User: The target is a phage integrase family protein from Clostridium paraputrificum.

Target sequence: MEIINRLENAQDKFIVLGIYSGLMRVSNTDILNLKVSDVDFINKTINVNGMSIAFDEELEKIIKESITQQRYYKLGEQGRSNEYYLLNTSSPYIIKLRPLPSNKNGSESMSVDTLKQRLIRLSSFLGVNGMNTRLLKQSGAFNLLKEENKEWTLDAATKFLNEKGFNLRRNNILDMIKELRRNVV

Starting nanobody, numbered sequentially along the chain: QVQLQESGGGLVQAGGSLRLSCATSTHLSGDYTLAWFRQAPGKEREFVAVLLWKNGITDYANSVKNRFTISRDNAKNTVYLQMNSLKPEDTAVYYCAAREVLSPARLPSDYDNWGQGTQVTVSS

Here is the predicted structure of the unmutated complex.
């Protein structure tokens, strides 16, 4: 995920790396509804819809930067712009919206449709074809299985991935296991 | 509703150190954000540092980064500002401020509760 280093906004880095790291869990809204109060920097965990998910030093830095971000710099034609909007400081969410009359209290989180549009723009900026929530989740889960460098049964992989915040269909997990076996003679 | 009282201001030589305290009137819940602002004569109040009570996230103005440290003592309901390597341009009235939203903010208008201020004077 070093490609996210090219992104200007910490919020965008958090969206991409967060989904890749299991913070979307069960619902498409799980990452969107994460609050600043859900983060435990002592234990390095974030509570995602009732489940504590550990984060590494890279994700920790991005979480802190996203929480403290005051301005969102608009993506230009190639994703670079001097134009910005202020983020809503009344929002309790990690992913903050701009201050709108209908959301002065910051009680609304980003919608799934807005997330989809954001990922389309980020895909274009990064030159990545078809980046979406499904691809990010599957890529993150596959990388976790690969990094353990062991033989997986379907049940063991399913349990491991669930503990890491990935609630995937068993057929998708089986396909990942088969792919790992093809790469090991 | 939370009341704030600053202390620890005074006169100090350039290069010296000073620690400010901000006592809160009640045991703070996890949803509070506390900040230090300062106001030099003839200038607007400017952001210095912010701390999110529940998870300890901090942020600083560029002019004080690596010299000042905001911290808390949960048992004493107190926020501190440790000021090191002080410069004459740090001379100001320092204010403690609070808001009941766990989200950092840098504008005085973002904060609902203010202390009376404590004077810091740095002589050359």
């Amino acid at each position: 995920m070093e490609i996210i280093n090219r992104l200007e906004n910490a919020q965008d880095k958090f969206i991409v790396l967060g989904i890749y790291s299991g913070l979307m869990r069960v619902s498409n809204t799980d990452i969107l509804n994460l609050k600043v109060s859900d983060v435990d920097f002592i234990n390095k965990t974030i509570n995602v819809n009732g489940m504590s998910i550990a984060f590494d030093e890279e994700l920790e830095k991005i979480i802190k930067e996203s929480i403290t971000q005051q301005r969102y710099y608009k993506l230009g034609e190639q994703g670079r712009s001097n134009e910005y909007y202020l983020l809503n400081t009344s929002s309790p969410y990690i992913i903050k919206l701009r201050p709108l009359p209908s959301n002065k209290n910051g009680s609304e989180s980003m919608s799934v449709d807005t997330l989809k549009q954001r990922l389309i723009r980020l895909s274009s900026f990064l030159g990545v074809n078809g980046m979406n929530t499904r691809l990010l989740k599957q890529s993150g889960a596959f990388n976790l299985l690969k990094e353990e460098n062991k033989e997986w049964t379907l049940d063991a992989a399913t349990k491991f991935l669930n503990e890491k915040g990935f609630n995937l269909r068993r057929n998708n997990i089986l396909d990942m296991i088969k792919e790992l076996r093809r790469n090991v003679v | 509703q939370v009341q704030l009282q600053e202390s620890g201001g005074g006169l100090v030589q350039a290069g010296g150190s000073l620690r400010l305290s901000c006592a809160t009137s009640t045991h703070l819940s996890g949803d509070y954000t506390l900040a230090w602002f300062r106001q030099a004569p003839g200038k607007e109040r400017e952001f210095v540092a912010v701390l999110l009570w529940k998870n300890g996230i901090t942020d600083y103005a560029n002019s004080v980064k690596n010299r000042f440290t905001i911290s808390r003592d949960n048992a004493k309901n107190t926020v501190y500002l440790q000021m090191n390597s002080l410069k004459p341009e740090d001379t100001a009235v320092y204010y403690c401020a609070a808001r009941e939203v766990l989200s950092p903010a840098r504008l005085p208008s973002d904060y609902d509760n203010w202390g009376q201020g404590t004077q810091v004077t740095v002589s050359s």

Reply: Every structure and binding outcome here is a computed prediction rather than a measurement.

User: Does the binder bind the target better with I57V?

Reply: Yes, it is predicted to bind better, and this mutant becomes the parent. In CDR2, the binder's I57 rests against the target's F41 and I67, and valine keeps the same partners. Both side chains are branched and hydrophobic, which suits this nonpolar patch. The shorter one may fit more comfortably, though the contacts alone don't explain the gain.

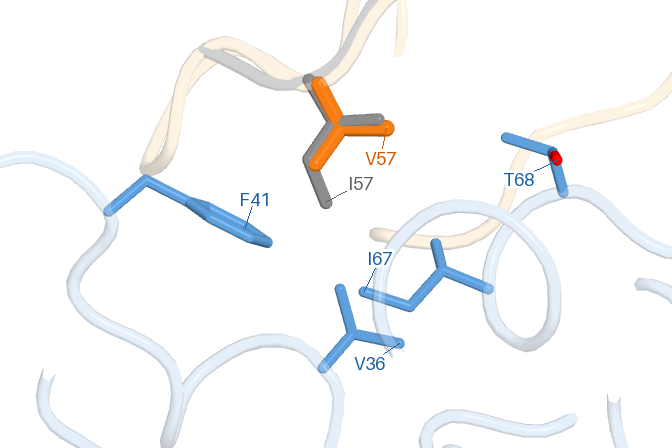
I57V beside target V36, F41, I67 and T68, with the old side chain in gray, the new one in orange and target residues in blue. Throughout, dashed lines are the polar contacts of just the one model drawn; only those that persist from model to model count as bonds in the text.

User: Rate R99Y as a modification to the binder's binding.

Reply: Neutral, most likely, by the prediction, so the parent stays. R99 in CDR3 hydrogen-bonds to the backbone of target T89, whereas tyrosine only grazes target S90. Nearby, binder S103 and A105 settle against S90 and R106 gains a hydrogen bond to target Q70. Binder K54, V101 and A105 lose their packing against target S37, S90 and T89, respectively. These changes may roughly cancel.

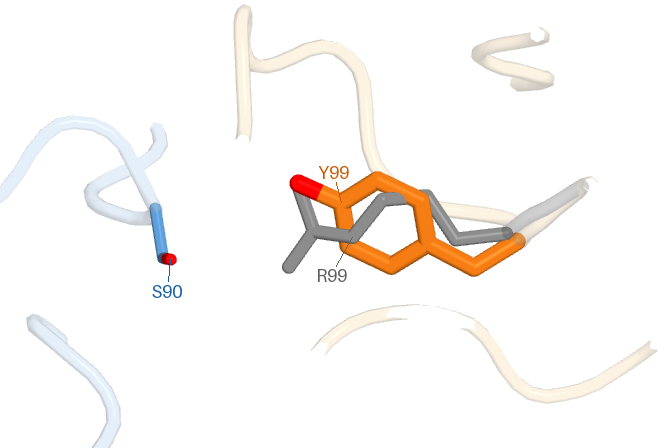
R99Y near target S90, with the old binder laid onto the new pose.

User: Could you help me understand the effect of L102F on how well the binder recognises the target?

Reply: Predicted recognition suffers badly. L102 in CDR3 lies against the target's helical residues V36 and S37, but with phenylalanine the complex cannot be modelled with confidence. The edit preserves hydrophobicity, so the likely trouble is shape: a broad, rigid ring may not fit where leucine does.

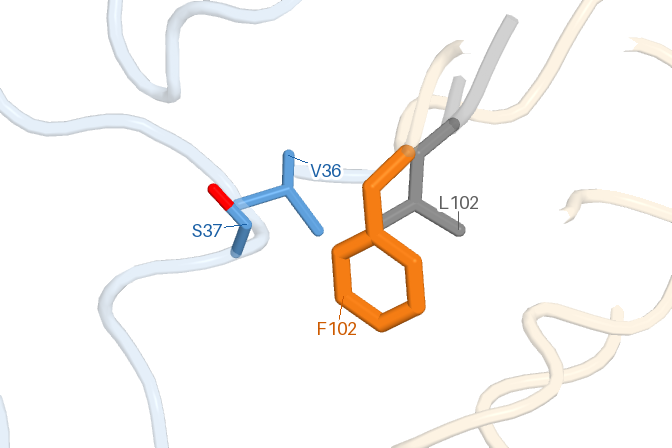
L102F beside target V36 and S37.

User: Characterise the effect of N55S on binding to the target.

Reply: Favourable: predicted binding improves, and N55S joins I57V in the parent. N55 in CDR2 hydrogen-bonds to the backbone of target V36 and touches target F41. Serine keeps only the F41 contact.

Elsewhere, binder S103 gains packing and a backbone hydrogen bond at target S90, and R106 gains a hydrogen bond to target Q70. Binder R99 loses its bond to target T89, while K54 and V101 lose their packing on target S37 and S90. The smaller side chain may let the loops reseat in a way that outweighs those losses.

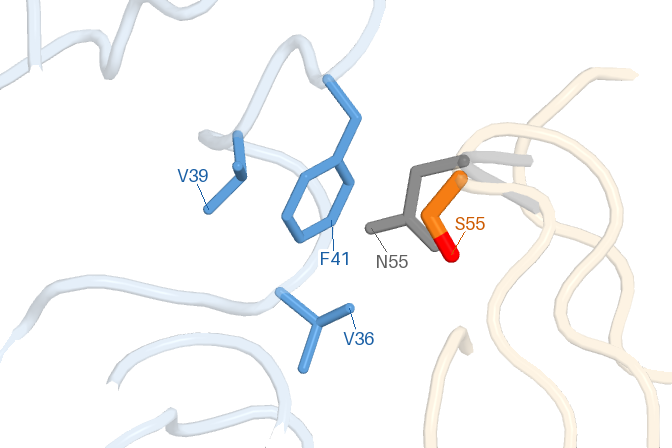
N55S beside target V36, V39 and F41.

User: Does the binder bind the target better with R106Y?

Reply: No, it is predicted to bind much worse. R106 in CDR3 both lies against target Q70 and hydrogen-bonds to it. Tyrosine touches Q70 and T89 but lacks that bond. Binder S103 also leaves target S90 to bond with K96 and the S91 backbone, and binder P104 picks up target T68. The new contacts apparently cannot replace what arginine's long, flexible hydrogen-bond donor provides.

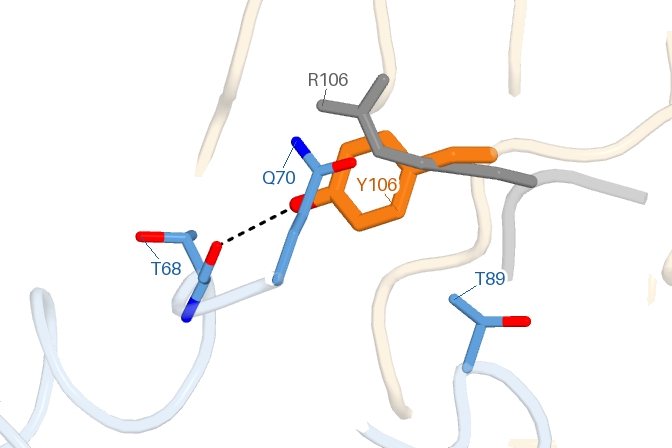
R106Y beside target T68, Q70 and T89.

User: Rate P104E as a modification to the binder's binding.

Reply: Very harmful, most likely, according to the prediction. P104 in CDR3 sits against target I67, and the glutamate mutant has no reliable modelled placement. Proline offers a nonpolar ring and restrains the loop's backbone. Glutamate probably gives up both advantages while bringing a charge next to a hydrophobic residue.

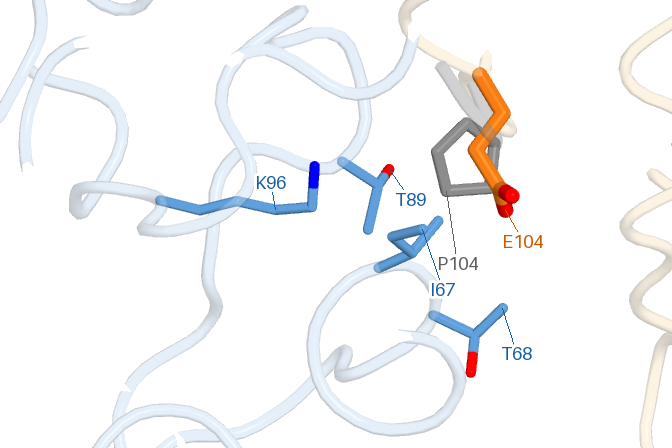
P104E near target I67, T68, T89 and K96, with the mutant laid onto the parent's pose.

User: What does S103T do to the binder's recognition of the target?

Reply: Recognition is predicted to fall sharply. S103 in CDR3 nestles against target S90 and hydrogen-bonds to its backbone, but with threonine no dependable complex emerges. The hydroxyl is still there, so I suspect the added methyl group crowds the target loop or turns the hydroxyl away from its partner.

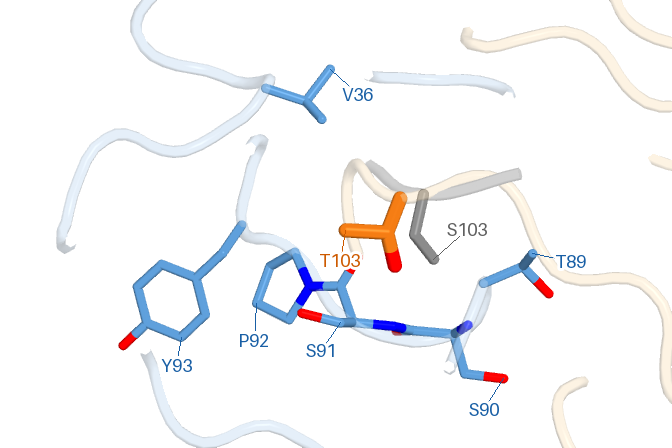
S103T near target V36, T89, S90, S91, P92 and Y93, with the mutant laid onto the parent's pose.

User: Characterise the effect of D110N on binding to the target.

Reply: Strongly unfavourable: predicted binding suffers. D110 in CDR3 hydrogen-bonds to target S90, and the asparagine mutant's position on the target is uncertain. Asparagine is nearly the same size but is uncharged and replaces an accepting oxygen with a donating group. The carboxylate may be the better partner for serine, or may help hold CDR3 in shape.

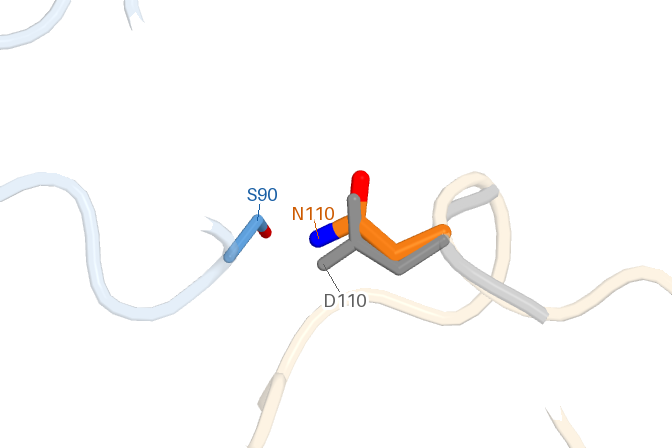
D110N near target S90, with the mutant laid onto the parent's pose.

User: Does the binder bind the target better with A105V?

Reply: No, the prediction is far worse. A105 in CDR3 puts its methyl group against target S90, while valine yields no trustworthy binding arrangement. A branched side chain plausibly needs more room than this close approach to a polar loop allows.

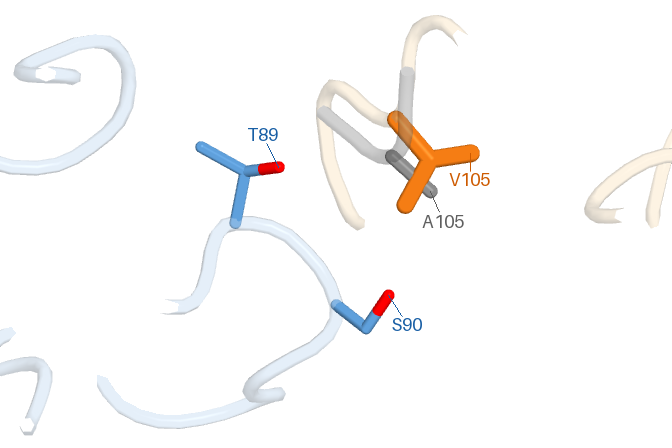
A105V beside target T89 and S90.

User: Rate D59E as a modification to the binder's binding.

Reply: Most likely very harmful, going by the prediction. D59 in CDR2 rests on target T68, in a helix, and with glutamate the model cannot settle on a complex. The charge is unchanged, which suggests that the extra length is the problem, although the contacts don't show why the cost is so large.

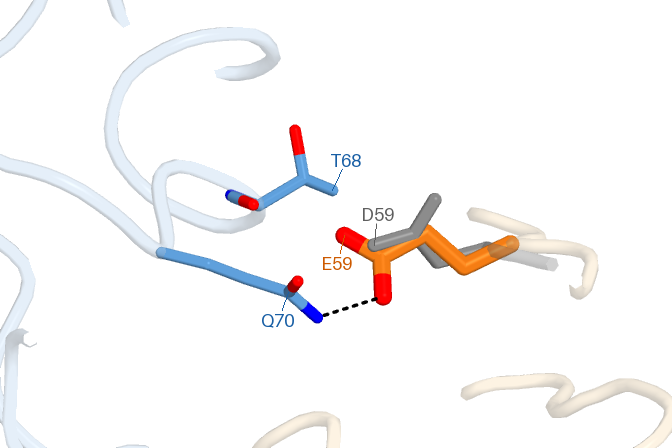
D59E beside target T68 and Q70.

User: I wonder how A105R affects recognition of the target.

Reply: Predicted recognition suffers severely. Alanine's snug contact with target S90 gives way to a complex too uncertain to interpret. Arginine could offer hydrogen bonds to this polar loop, yet it fares poorly, as valine does. Since the two differ so much in chemistry, their greater size is the likeliest shared cause.

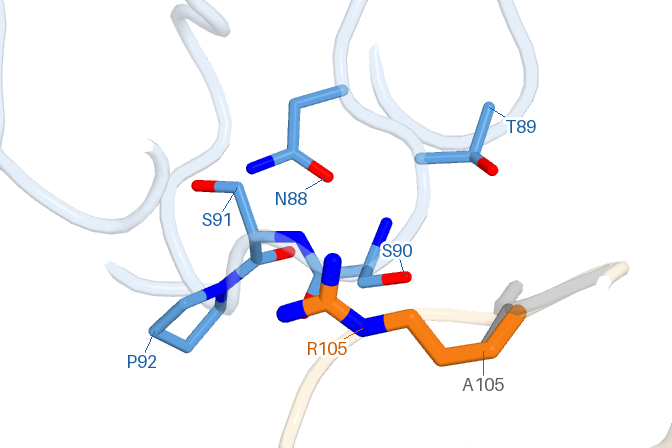
A105R near target N88, T89, S90, S91 and P92, with the mutant laid onto the parent's pose.

User: Characterise the effect of R99Y on binding now that the parent carries N55S.

Reply: Very unfavourable: predicted binding drops steeply. Binder R99 only brushes target S90 in this parent, yet tyrosine leaves no convincing docked structure. So light a contact doesn't explain the loss. The same edit is about neutral without N55S, so the reseated CDR3 may be less able to accommodate the ring. An edit's effect can depend on the rest of the binder.

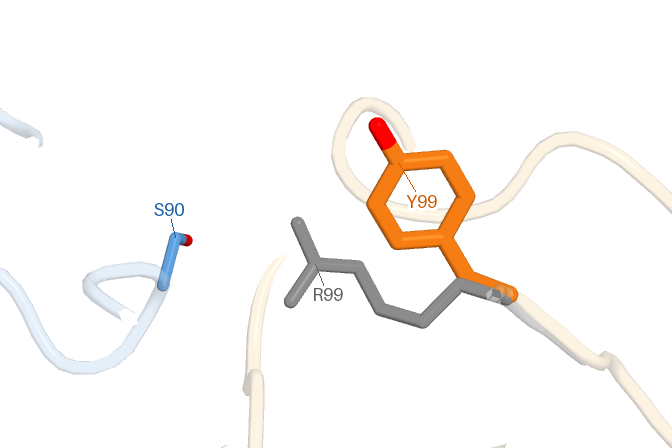
R99Y near target S90, with the mutant laid onto the parent's pose.

User: Does the binder bind the target better with R106A?

Reply: No, it is expected to bind far worse. Alanine is too short to reproduce the packing and hydrogen bond between binder R106 and target Q70, and no well-defined complex is predicted. Together with R106Y, this suggests that neither a ring nor a small side chain can supply arginine's reach and polar tip.

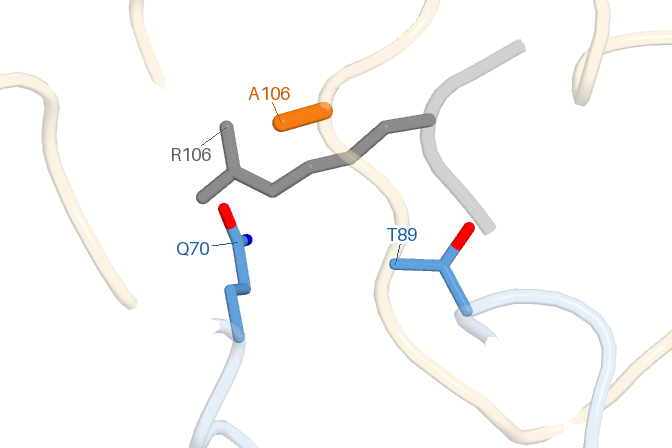
R106A beside target Q70 and T89.

User: Rate L107R as a modification to the binder's binding.

Reply: Beneficial, most likely: predicted binding improves, and the parent now carries N55S/I57V/L107R. L107 in CDR3 has no consistent contact with the target. Arginine reaches across to hydrogen-bond with target S90 and the backbone of target K104, both in loops. Its long side chain can donate hydrogen bonds where leucine cannot, probably extending the interface without sacrificing an existing contact.

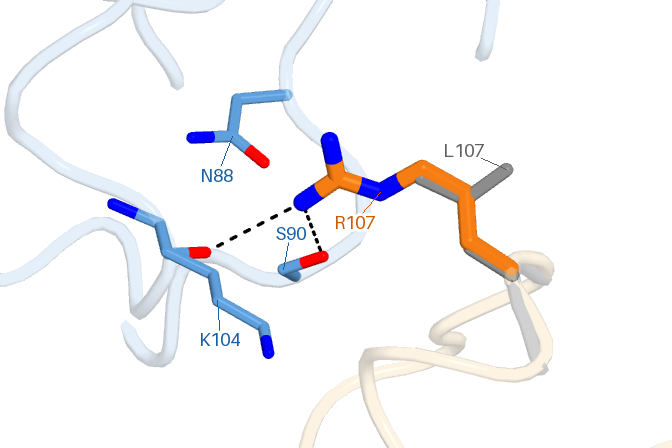
L107R beside target N88, S90 and K104.

User: Help me understand the effect of L102R on how well the binder recognises the target.

Reply: Recognition is much poorer in the prediction. Binder L102 covers target V36 and S37, and the arginine mutant cannot be placed on the target with any assurance. A charged group is an unlikely match for V36. As phenylalanine also does badly, this spot seems to need leucine's size and shape as well as its nonpolar character.

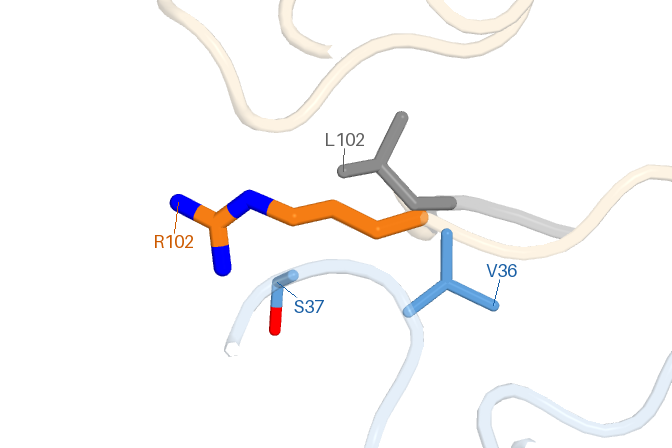
L102R near target V36 and S37, with the mutant laid onto the parent's pose.

User: Characterise the effect of S109T on binding to the target.

Reply: Neutral: predicted binding is essentially unaltered, and the parent keeps serine. Neither residue at this CDR3 position makes lasting contact with the target. The added methyl group presumably has room here, unlike at binder position 103, where the same swap falls within the interface.

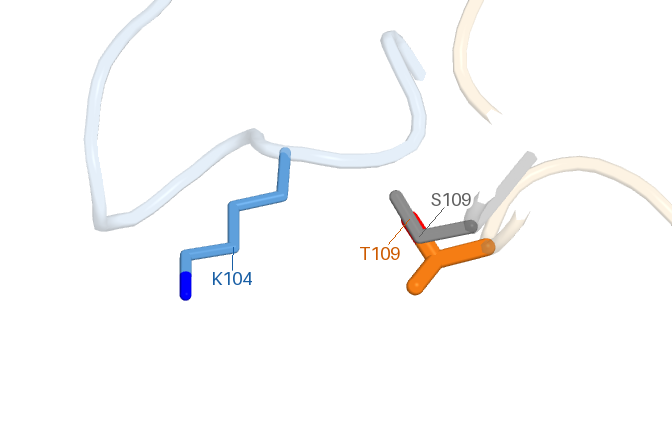
S109T near target K104.

User: Does the binder bind the target better with D59Q?

Reply: No, predicted binding is much worse. Binder D59 leans on target T68, whereas glutamine gives no credible bound model. Glutamate keeps the charge and glutamine removes it, but both are longer than aspartate and both do poorly. That points to length as a constraint, without settling whether the charge matters.

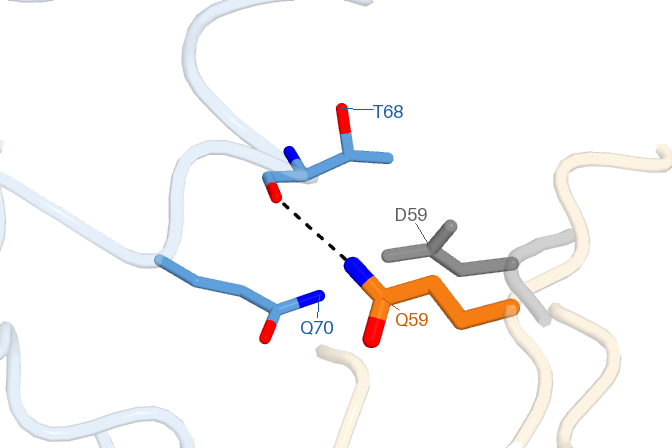
D59Q beside target T68 and Q70.

User: Which design is best overall, and what does this target want from a binder?

Reply: The best is N55S/I57V/L107R, predicted to bind far better than the starting nanobody, with moderate confidence in its modelled interface.

Its sequence is: QVQLQESGGGLVQAGGSLRLSCATSTHLSGDYTLAWFRQAPGKEREFVAVLLWKSGVTDYANSVKNRFTISRDNAKNTVYLQMNSLKPEDTAVYYCAAREVLSPARRPSDYDNWGQGTQVTVSS

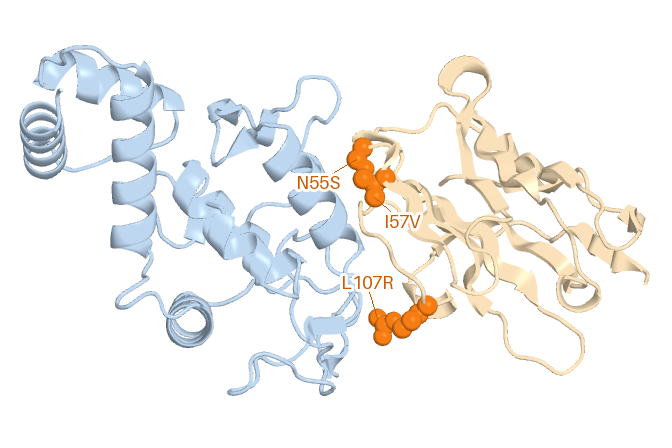
The whole final complex, with the target in pale blue, the binder in pale orange and the side chains that differ from the start as orange spheres.

Against the target's hydrophobic F41 and I67, the predictions favour compact binder residues: S55 on F41, V57 on both, and P104 on I67. They also favour leucine at binder position 102 against target V36 and S37, and the short D59 against target T68. Binder K54 bonds to the S37 backbone and V101 touches target P92, though neither position is varied here.

Around target S90, the predictions favour hydrogen bonding from binder R99, S103, R107 and D110, with a small alanine at 105. Arginine at 107 also reaches the backbone of target K104, and arginine at 106 suits target Q70.

The predictions argue against extra bulk at binder positions 59, 102, 103 and 105, glutamate in place of P104, neutralising D110, replacing R106, and tyrosine at 99 alongside S55. They favour keeping the close-fitting contacts intact and adding polar reach from a position that previously had no steady partner.